Q: What is the starting design, and how does it sit on its target?

A: It is an 80-residue minibinder against a NOG1 N-terminal helical domain-containing protein from a Euryarchaeota archaeon. All structures and changes in binding here are predicted, not measured.

Target: MNLQEIKNIATSEELIDRALRRASKVEEKVRNPDYRARLTAVRKIHSVADNLANPMISYVKAFPSFDSIHPFDREIIDLTVGVDKLKKSLGAVDWARKEILMISTKYVPRARARKSAENTMKIMSEAYTKMTNVVRQISKSFDFLISANRFSVIYQT

Starting binder: MSKKRKKAYKDFEEAMNRFSQNLEKAFEFFEEVSKKDKKGGSGSSSSLSKDDIPEFMQFQANIIKVLARYFKKMLKELDK

Computed backbone of the complex, before any changes:
Amino acid sequence: MNLQEIKNIATSEELIDRALRRASKVEEKVRNPDYRARLTAVRKIHSVADNLANPMISYVKAFPSFDSIHPFDREIIDLTVGVDKLKKSLGAVDWARKEILMISTKYVPRARARKSAENTMKIMSEAYTKMTNVVRQISKSFDFLISANRFSVIYQT
Amino acid sequence: MSKKRKKAYKDFEEAMNRFSQNLEKAFEFFEEVSKKDKKGGSGSSSSLSKDDIPEFMQFQANIIKVLARYFKKMLKELDK
């Protein structure tokens, strides 16, 4: 295997910063300011959720399933990083991905239902906080996956 | 030979094949580290550097340990 194919996994803070930066660029060209605020907030909530969840999907997929790993390679993984810790970290990232998408599903209708730009922005800010807190909750799992992916030699089938 | 003996031999043969694949990857690691060190690190796109050598050598030692476990299992079946 070519070491140049080592996948880069972002830290939790790098992922959050990137997602929030991308959401800050979302704009709507609607004349009514309250309607514009609602549409912008909905799109920003979706943007943050997708820009957090989509990388998490790719990180989980970067590791082969435990059932496909040859026993020799599995023993190396266990001795080097721990198979149980690897499974727990992948499970935590996948849990966080699902939780973020659930938060988005709950908050989009709330943001859409508000009549003032101020209240819409408060709902959006609360959604941001909840989604980023989920990512920070599993920050150690990202750190572990970064370490485990370092020499990618043992994760090929 | 017995069923257990045939399996232990086959398992070791597969372990040797996977060890050989790792030797190729280890050579690639040192090539990448050499390129980065030789060019002063400015022209490489790899995140790997010579600072990674101790951790990488521990990883190689673990591969050798697992290979030795498979070899010992094969020898035990041959002595029966």

The binder's second helix lays F59, I63, V66 and Y70 across a hydrophobic surface formed by target F72, I76 and F151. Its first helix reaches target H70, F72 and D73, while binder D52 and E55 form salt bridges with target R150. Each design is compared with the parent, the best so far.

Q: What happens with E14L, N62D and Y70L?

A: The design ranks far lower, with no reliable placement on the target. In the parent, these binder residues hydrogen-bond to target H70, T80 and E75, respectively. Leucine side chains cannot make such bonds, and aspartate brings charge beside target L79, but the effects cannot be separated.

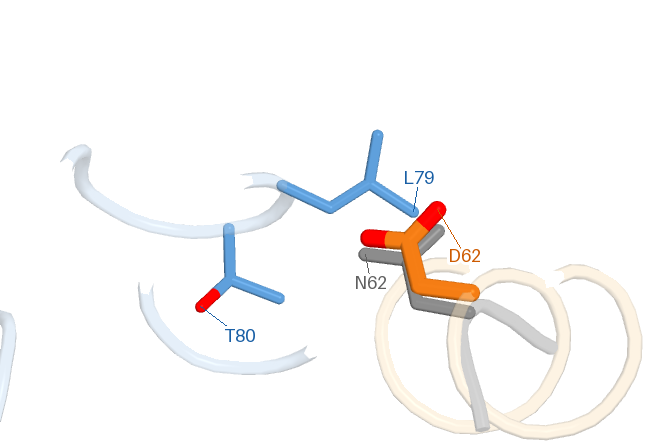
N62D beside target L79 and T80, with the old side chain gray, the new one orange and target residues blue. Each close-up shows one of several predicted models, with close polar atoms joined by dashes; a bond that most other predictions lack is treated as absent in the text.

Q: And I63L alone?

A: Predicted affinity decreases. Leucine touches target F72 and I76 as isoleucine does, but binder F59 loses contact with target T80, and binder R18 no longer rests against target D73. The different branching may unsettle the surrounding fit.

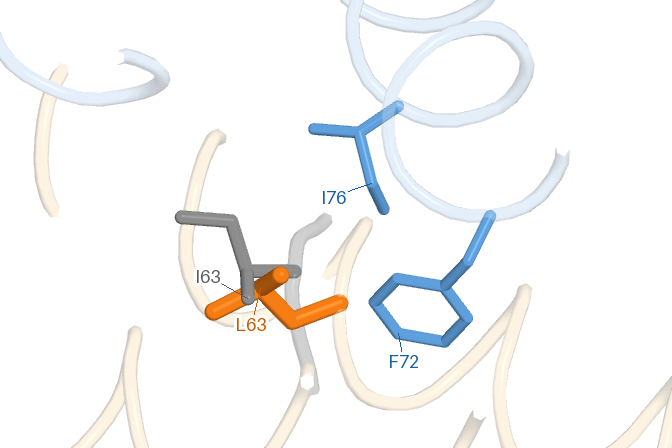
I63L with target F72 and I76.

Q: How about F59Y, K65R and Y70I?

A: The design underperforms badly in silico, and its pose is uncertain. The parent's F59 nestles against target I76, T80 and F151, and its K65 lies along target L79. A hydroxyl in that largely nonpolar site could be costly, as could removing binder Y70's ring from target F72.

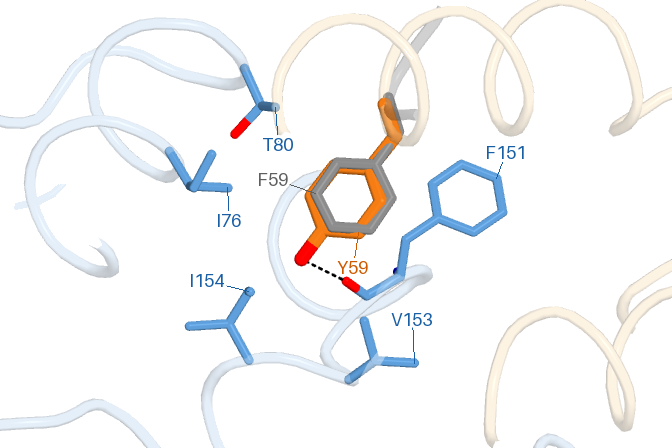
F59Y among target I76, T80, F151, V153 and I154.

Q: What do E14F, E32Y and E55Q do?

A: The modelled interaction gets stronger, and this design becomes the parent. Binder F14 trades a hydrogen bond to target H70 for broader contact with H70, F72 and D73, while binder D11 picks up a bond to H70. Binder Y32 newly reaches target Q4. Binder Q55 keeps touching target F151 but gives up the R150 salt bridge. Added aromatic contact may help, though no change earns credit alone.

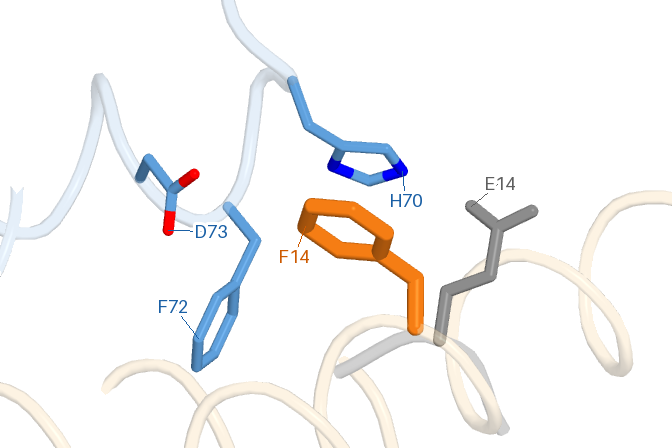
E14F with target H70, F72 and D73.

Q: What about Q21P, E28D and N62S?

A: Predicted affinity drops sharply. Binder positions 21 and 28 lose what little contact they have, and S62 stays against target L79 without asparagine's hydrogen bond to target T80. Proline may also distort the first helix, whose Y32 leaves target Q4.

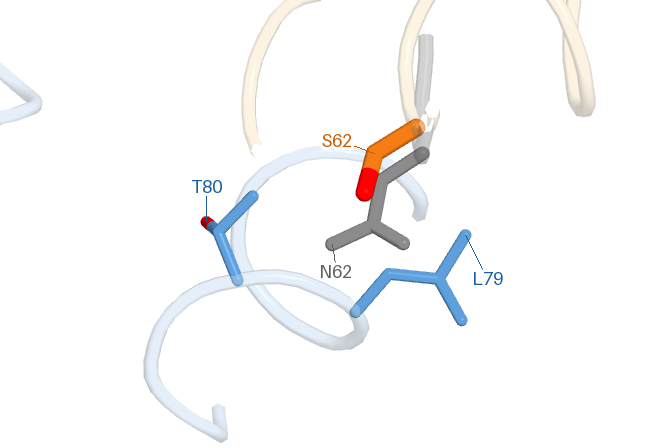
N62S near target L79 and T80.

Q: And K25R, in the first helix?

A: It ranks about level. Lysine touches target V153 and hydrogen-bonds to Q156; arginine touches target M1, I154 and Q156 and bonds to the I154 backbone. One set of contacts seems to substitute for another.

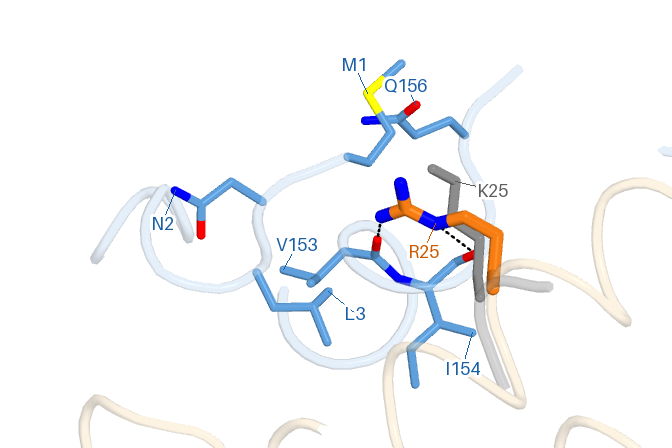
K25R among target M1, N2, L3, V153, I154 and Q156.

Q: How do S45E, I63L and Y70W fare?

A: They are predicted to destabilize the complex. Binder E45, in the loop, loses serine's backbone hydrogen bond to target R150, and L63 adds contact with target F72. Binder W70 reaches target P71 and still bonds to E75, but loses tyrosine's bond to the F72 backbone. More contact need not mean a better fit.

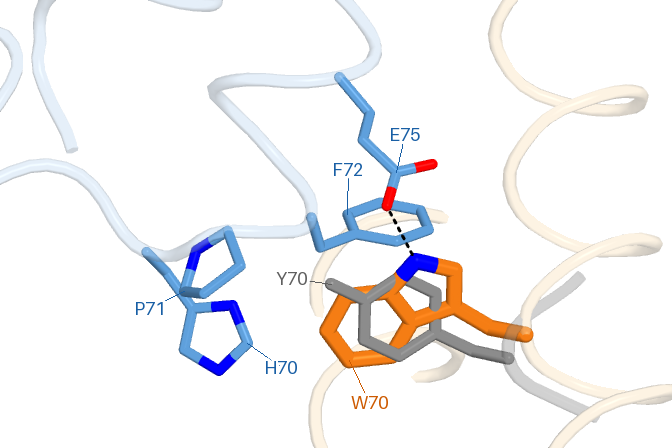
Y70W with target H70, P71, F72 and E75.

Q: What follows from F59S, N62T and I63N?

A: The modelled interaction gets much weaker. Binder F59 spans target I76, T80, F151, V153 and I154; serine retains only F151 of these, though it bonds to target Y155. Binder T62 loses the hydrogen bond to target T80, and N63 only grazes target F72 and I76. The new polar bonds probably cannot repay the lost hydrophobic burial.

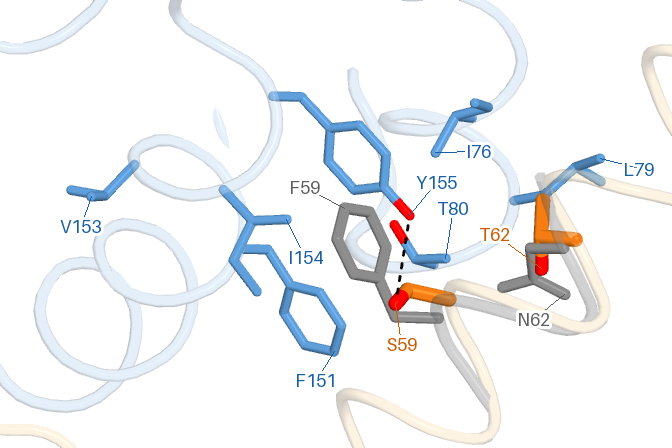
F59S and N62T with target I76, L79, T80, F151, V153, I154 and Y155.

Q: And S45L in the loop?

A: Predicted affinity is essentially unchanged. Leucine exchanges the backbone bond to target R150 for contact with target L3, while binder Y32 and S46 leave target Q4 and N8. Gains and losses may cancel.

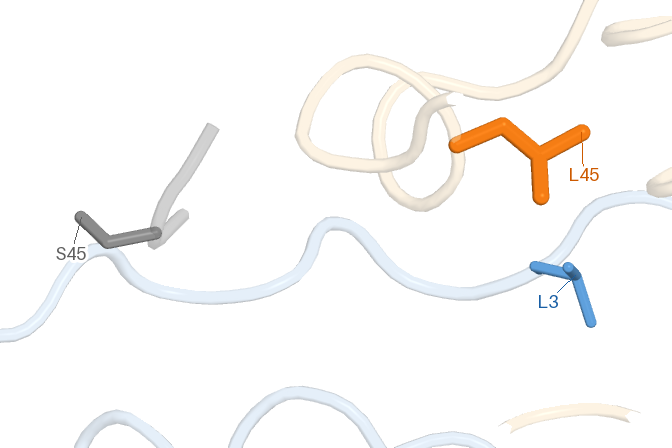
S45L near target L3, with the old binder laid onto the new pose.

Q: What about F14S, S45A and I63L?

A: The design roughly matches the parent in silico. Binder S14 replaces the ring's contacts with a hydrogen bond to target H70, A45 keeps the backbone bond to target R150, and L63 adds contact with target F72. Binder F19 and N22 newly engage target F72 and D73, perhaps compensating for the missing ring.

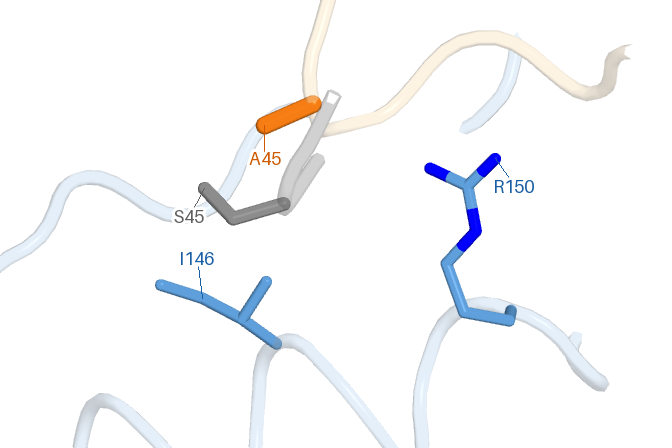
S45A near target I146 and R150.

Q: How do A15V, K25E and Y70R turn out?

A: The design ranks much lower, and no dependable pose emerges. Valine may crowd target F72, which binder A15 touches. Glutamate reverses the binder's charge near target V153 and Q156, and arginine removes the ring beside target H70 and F72. Any could contribute.

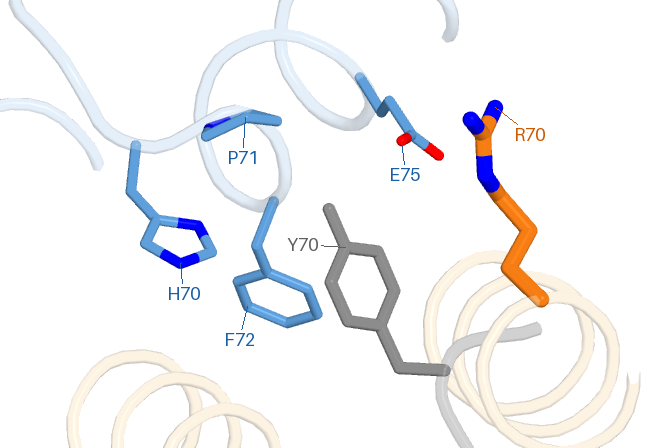
Y70R near target H70, P71, F72 and E75, with the variant laid onto the parent's pose.

Q: And D52W, I63M and Y70D?

A: They are predicted to destabilize the complex greatly. The binder shifts, and its W52 touches target R150 without a salt bridge. Binder M63 contacts target F72 and I76, but D70 merely brushes F72 and loses tyrosine's hydrogen bonds. Its charge may also repel target E75.

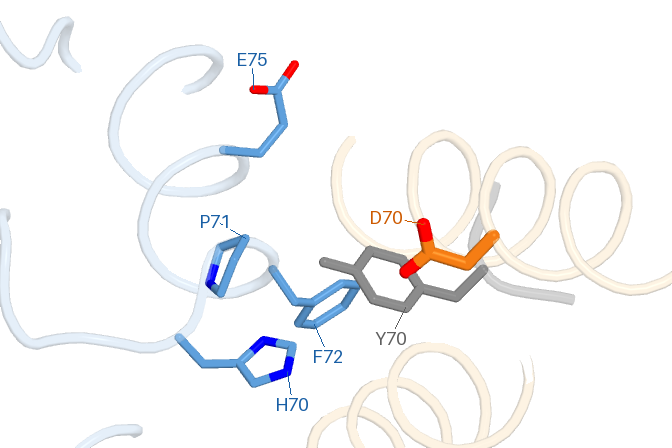
Y70D with target H70, P71, F72 and E75.

Q: What does L67M do?

A: The modelled interaction holds steady. Methionine meets target F72 more fully than leucine does, while binder Y70 loses its bond to target E75, with no clear net effect.

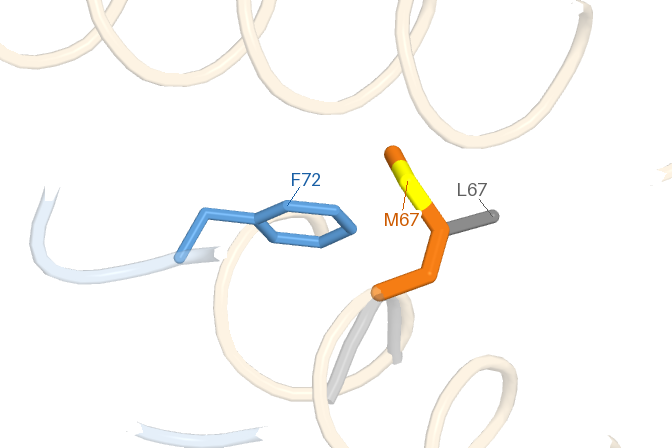
L67M beside target F72.

Q: And R69V?

A: The ranking hardly moves. Valine gives up arginine's salt bridge to target E75, and binder Y70's bond to E75 also disappears. These links seem to contribute little, perhaps because water competes for them.

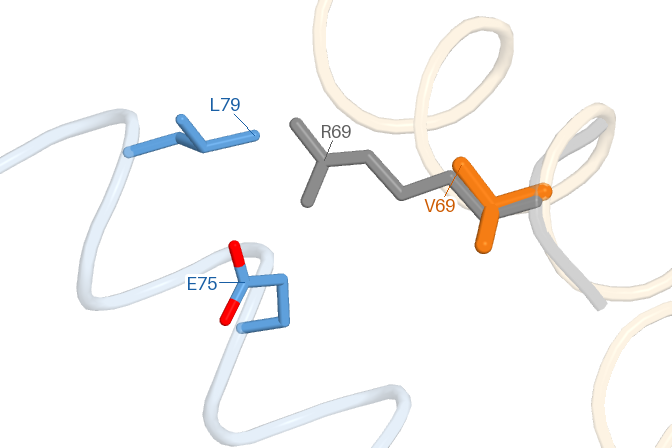
R69V near target E75 and L79.

Q: What about D11N?

A: Predicted affinity stays about the same. Both side chains touch and hydrogen-bond to target H70, so the charge appears unnecessary.

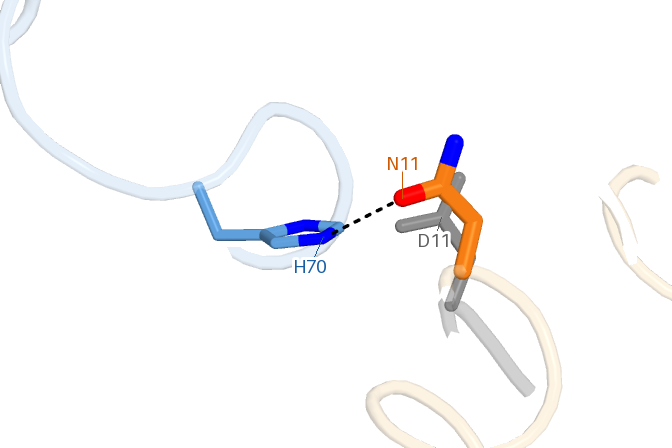
D11N with target H70.

Q: How does V66P fare?

A: It underperforms in silico. Proline keeps valine's contacts with target F72, E75 and I76 and adds L79. It lacks the backbone hydrogen a helix uses for bonding, however, so strain in the binder's second helix is a plausible cause.

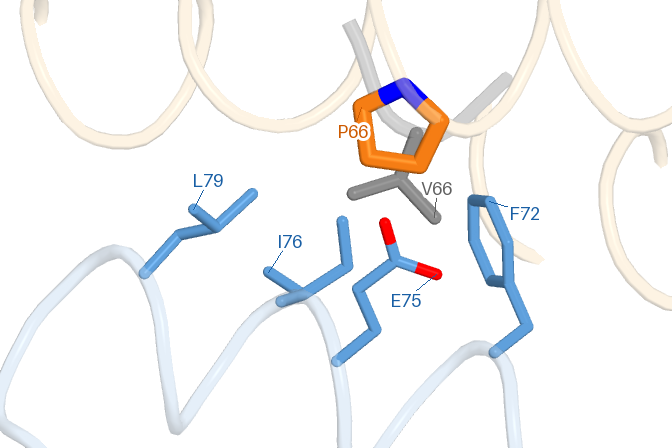
V66P among target F72, E75, I76 and L79.

Q: And Q55D?

A: Predicted affinity increases, and the change is kept. Glutamine touches target F151; aspartate instead forms a salt bridge with target R150, alongside binder D52. Restoring negative charge here apparently outweighs losing binder S45's bond to R150 and binder Y70's bond to target E75.

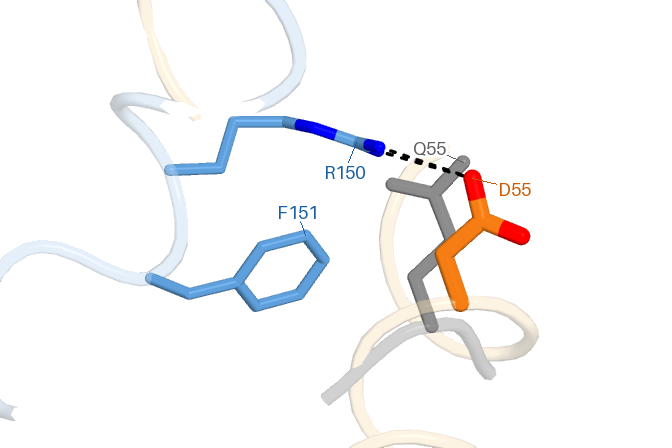
Q55D with target R150 and F151.

Q: Which design is best overall?

A: The Q55D design, which ranks far higher than the start and has a confidently predicted interface. It differs from the start by E14F, E32Y and E55D.

Final binder: MSKKRKKAYKDFEFAMNRFSQNLEKAFEFFEYVSKKDKKGGSGSSSSLSKDDIPDFMQFQANIIKVLARYFKKMLKELDK

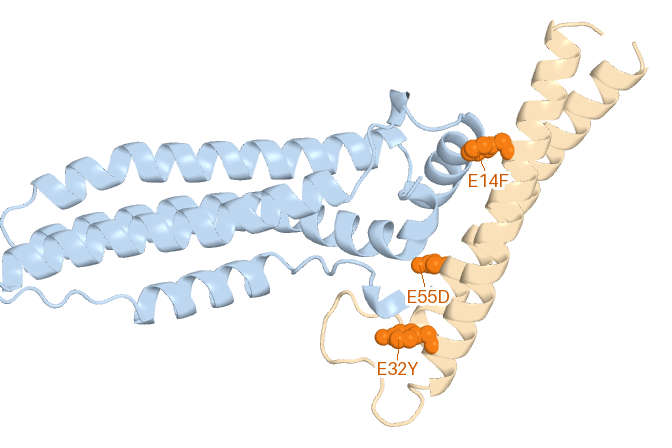
The final complex, with the target pale blue, the binder pale orange and side chains that differ from the start as orange spheres.

Q: What does this target want from a binder?

A: The predictions favor hydrophobic cover over target F72, I76 and F151, supplied by binder F59, I63, V66 and Y70. Isoleucine is preferred to leucine at 63. Every design replacing F59, N62 or Y70 ranks lower, though always with other changes present, so the cautious choice keeps both rings and asparagine's bond to target T80.

Target R150 favors acidic partners, with aspartate at binder 55 beside D52. Aromatics at binder 14 and 32 belong to the best design, but neither is shown to be essential. Binder positions 11, 25, 45, 67 and 69 tolerate at least one alternative, and bonds to target E75 appear dispensable. The predictions argue against proline within the helices, small polar residues in the hydrophobic center, and choosing a side chain merely because it touches more of the target.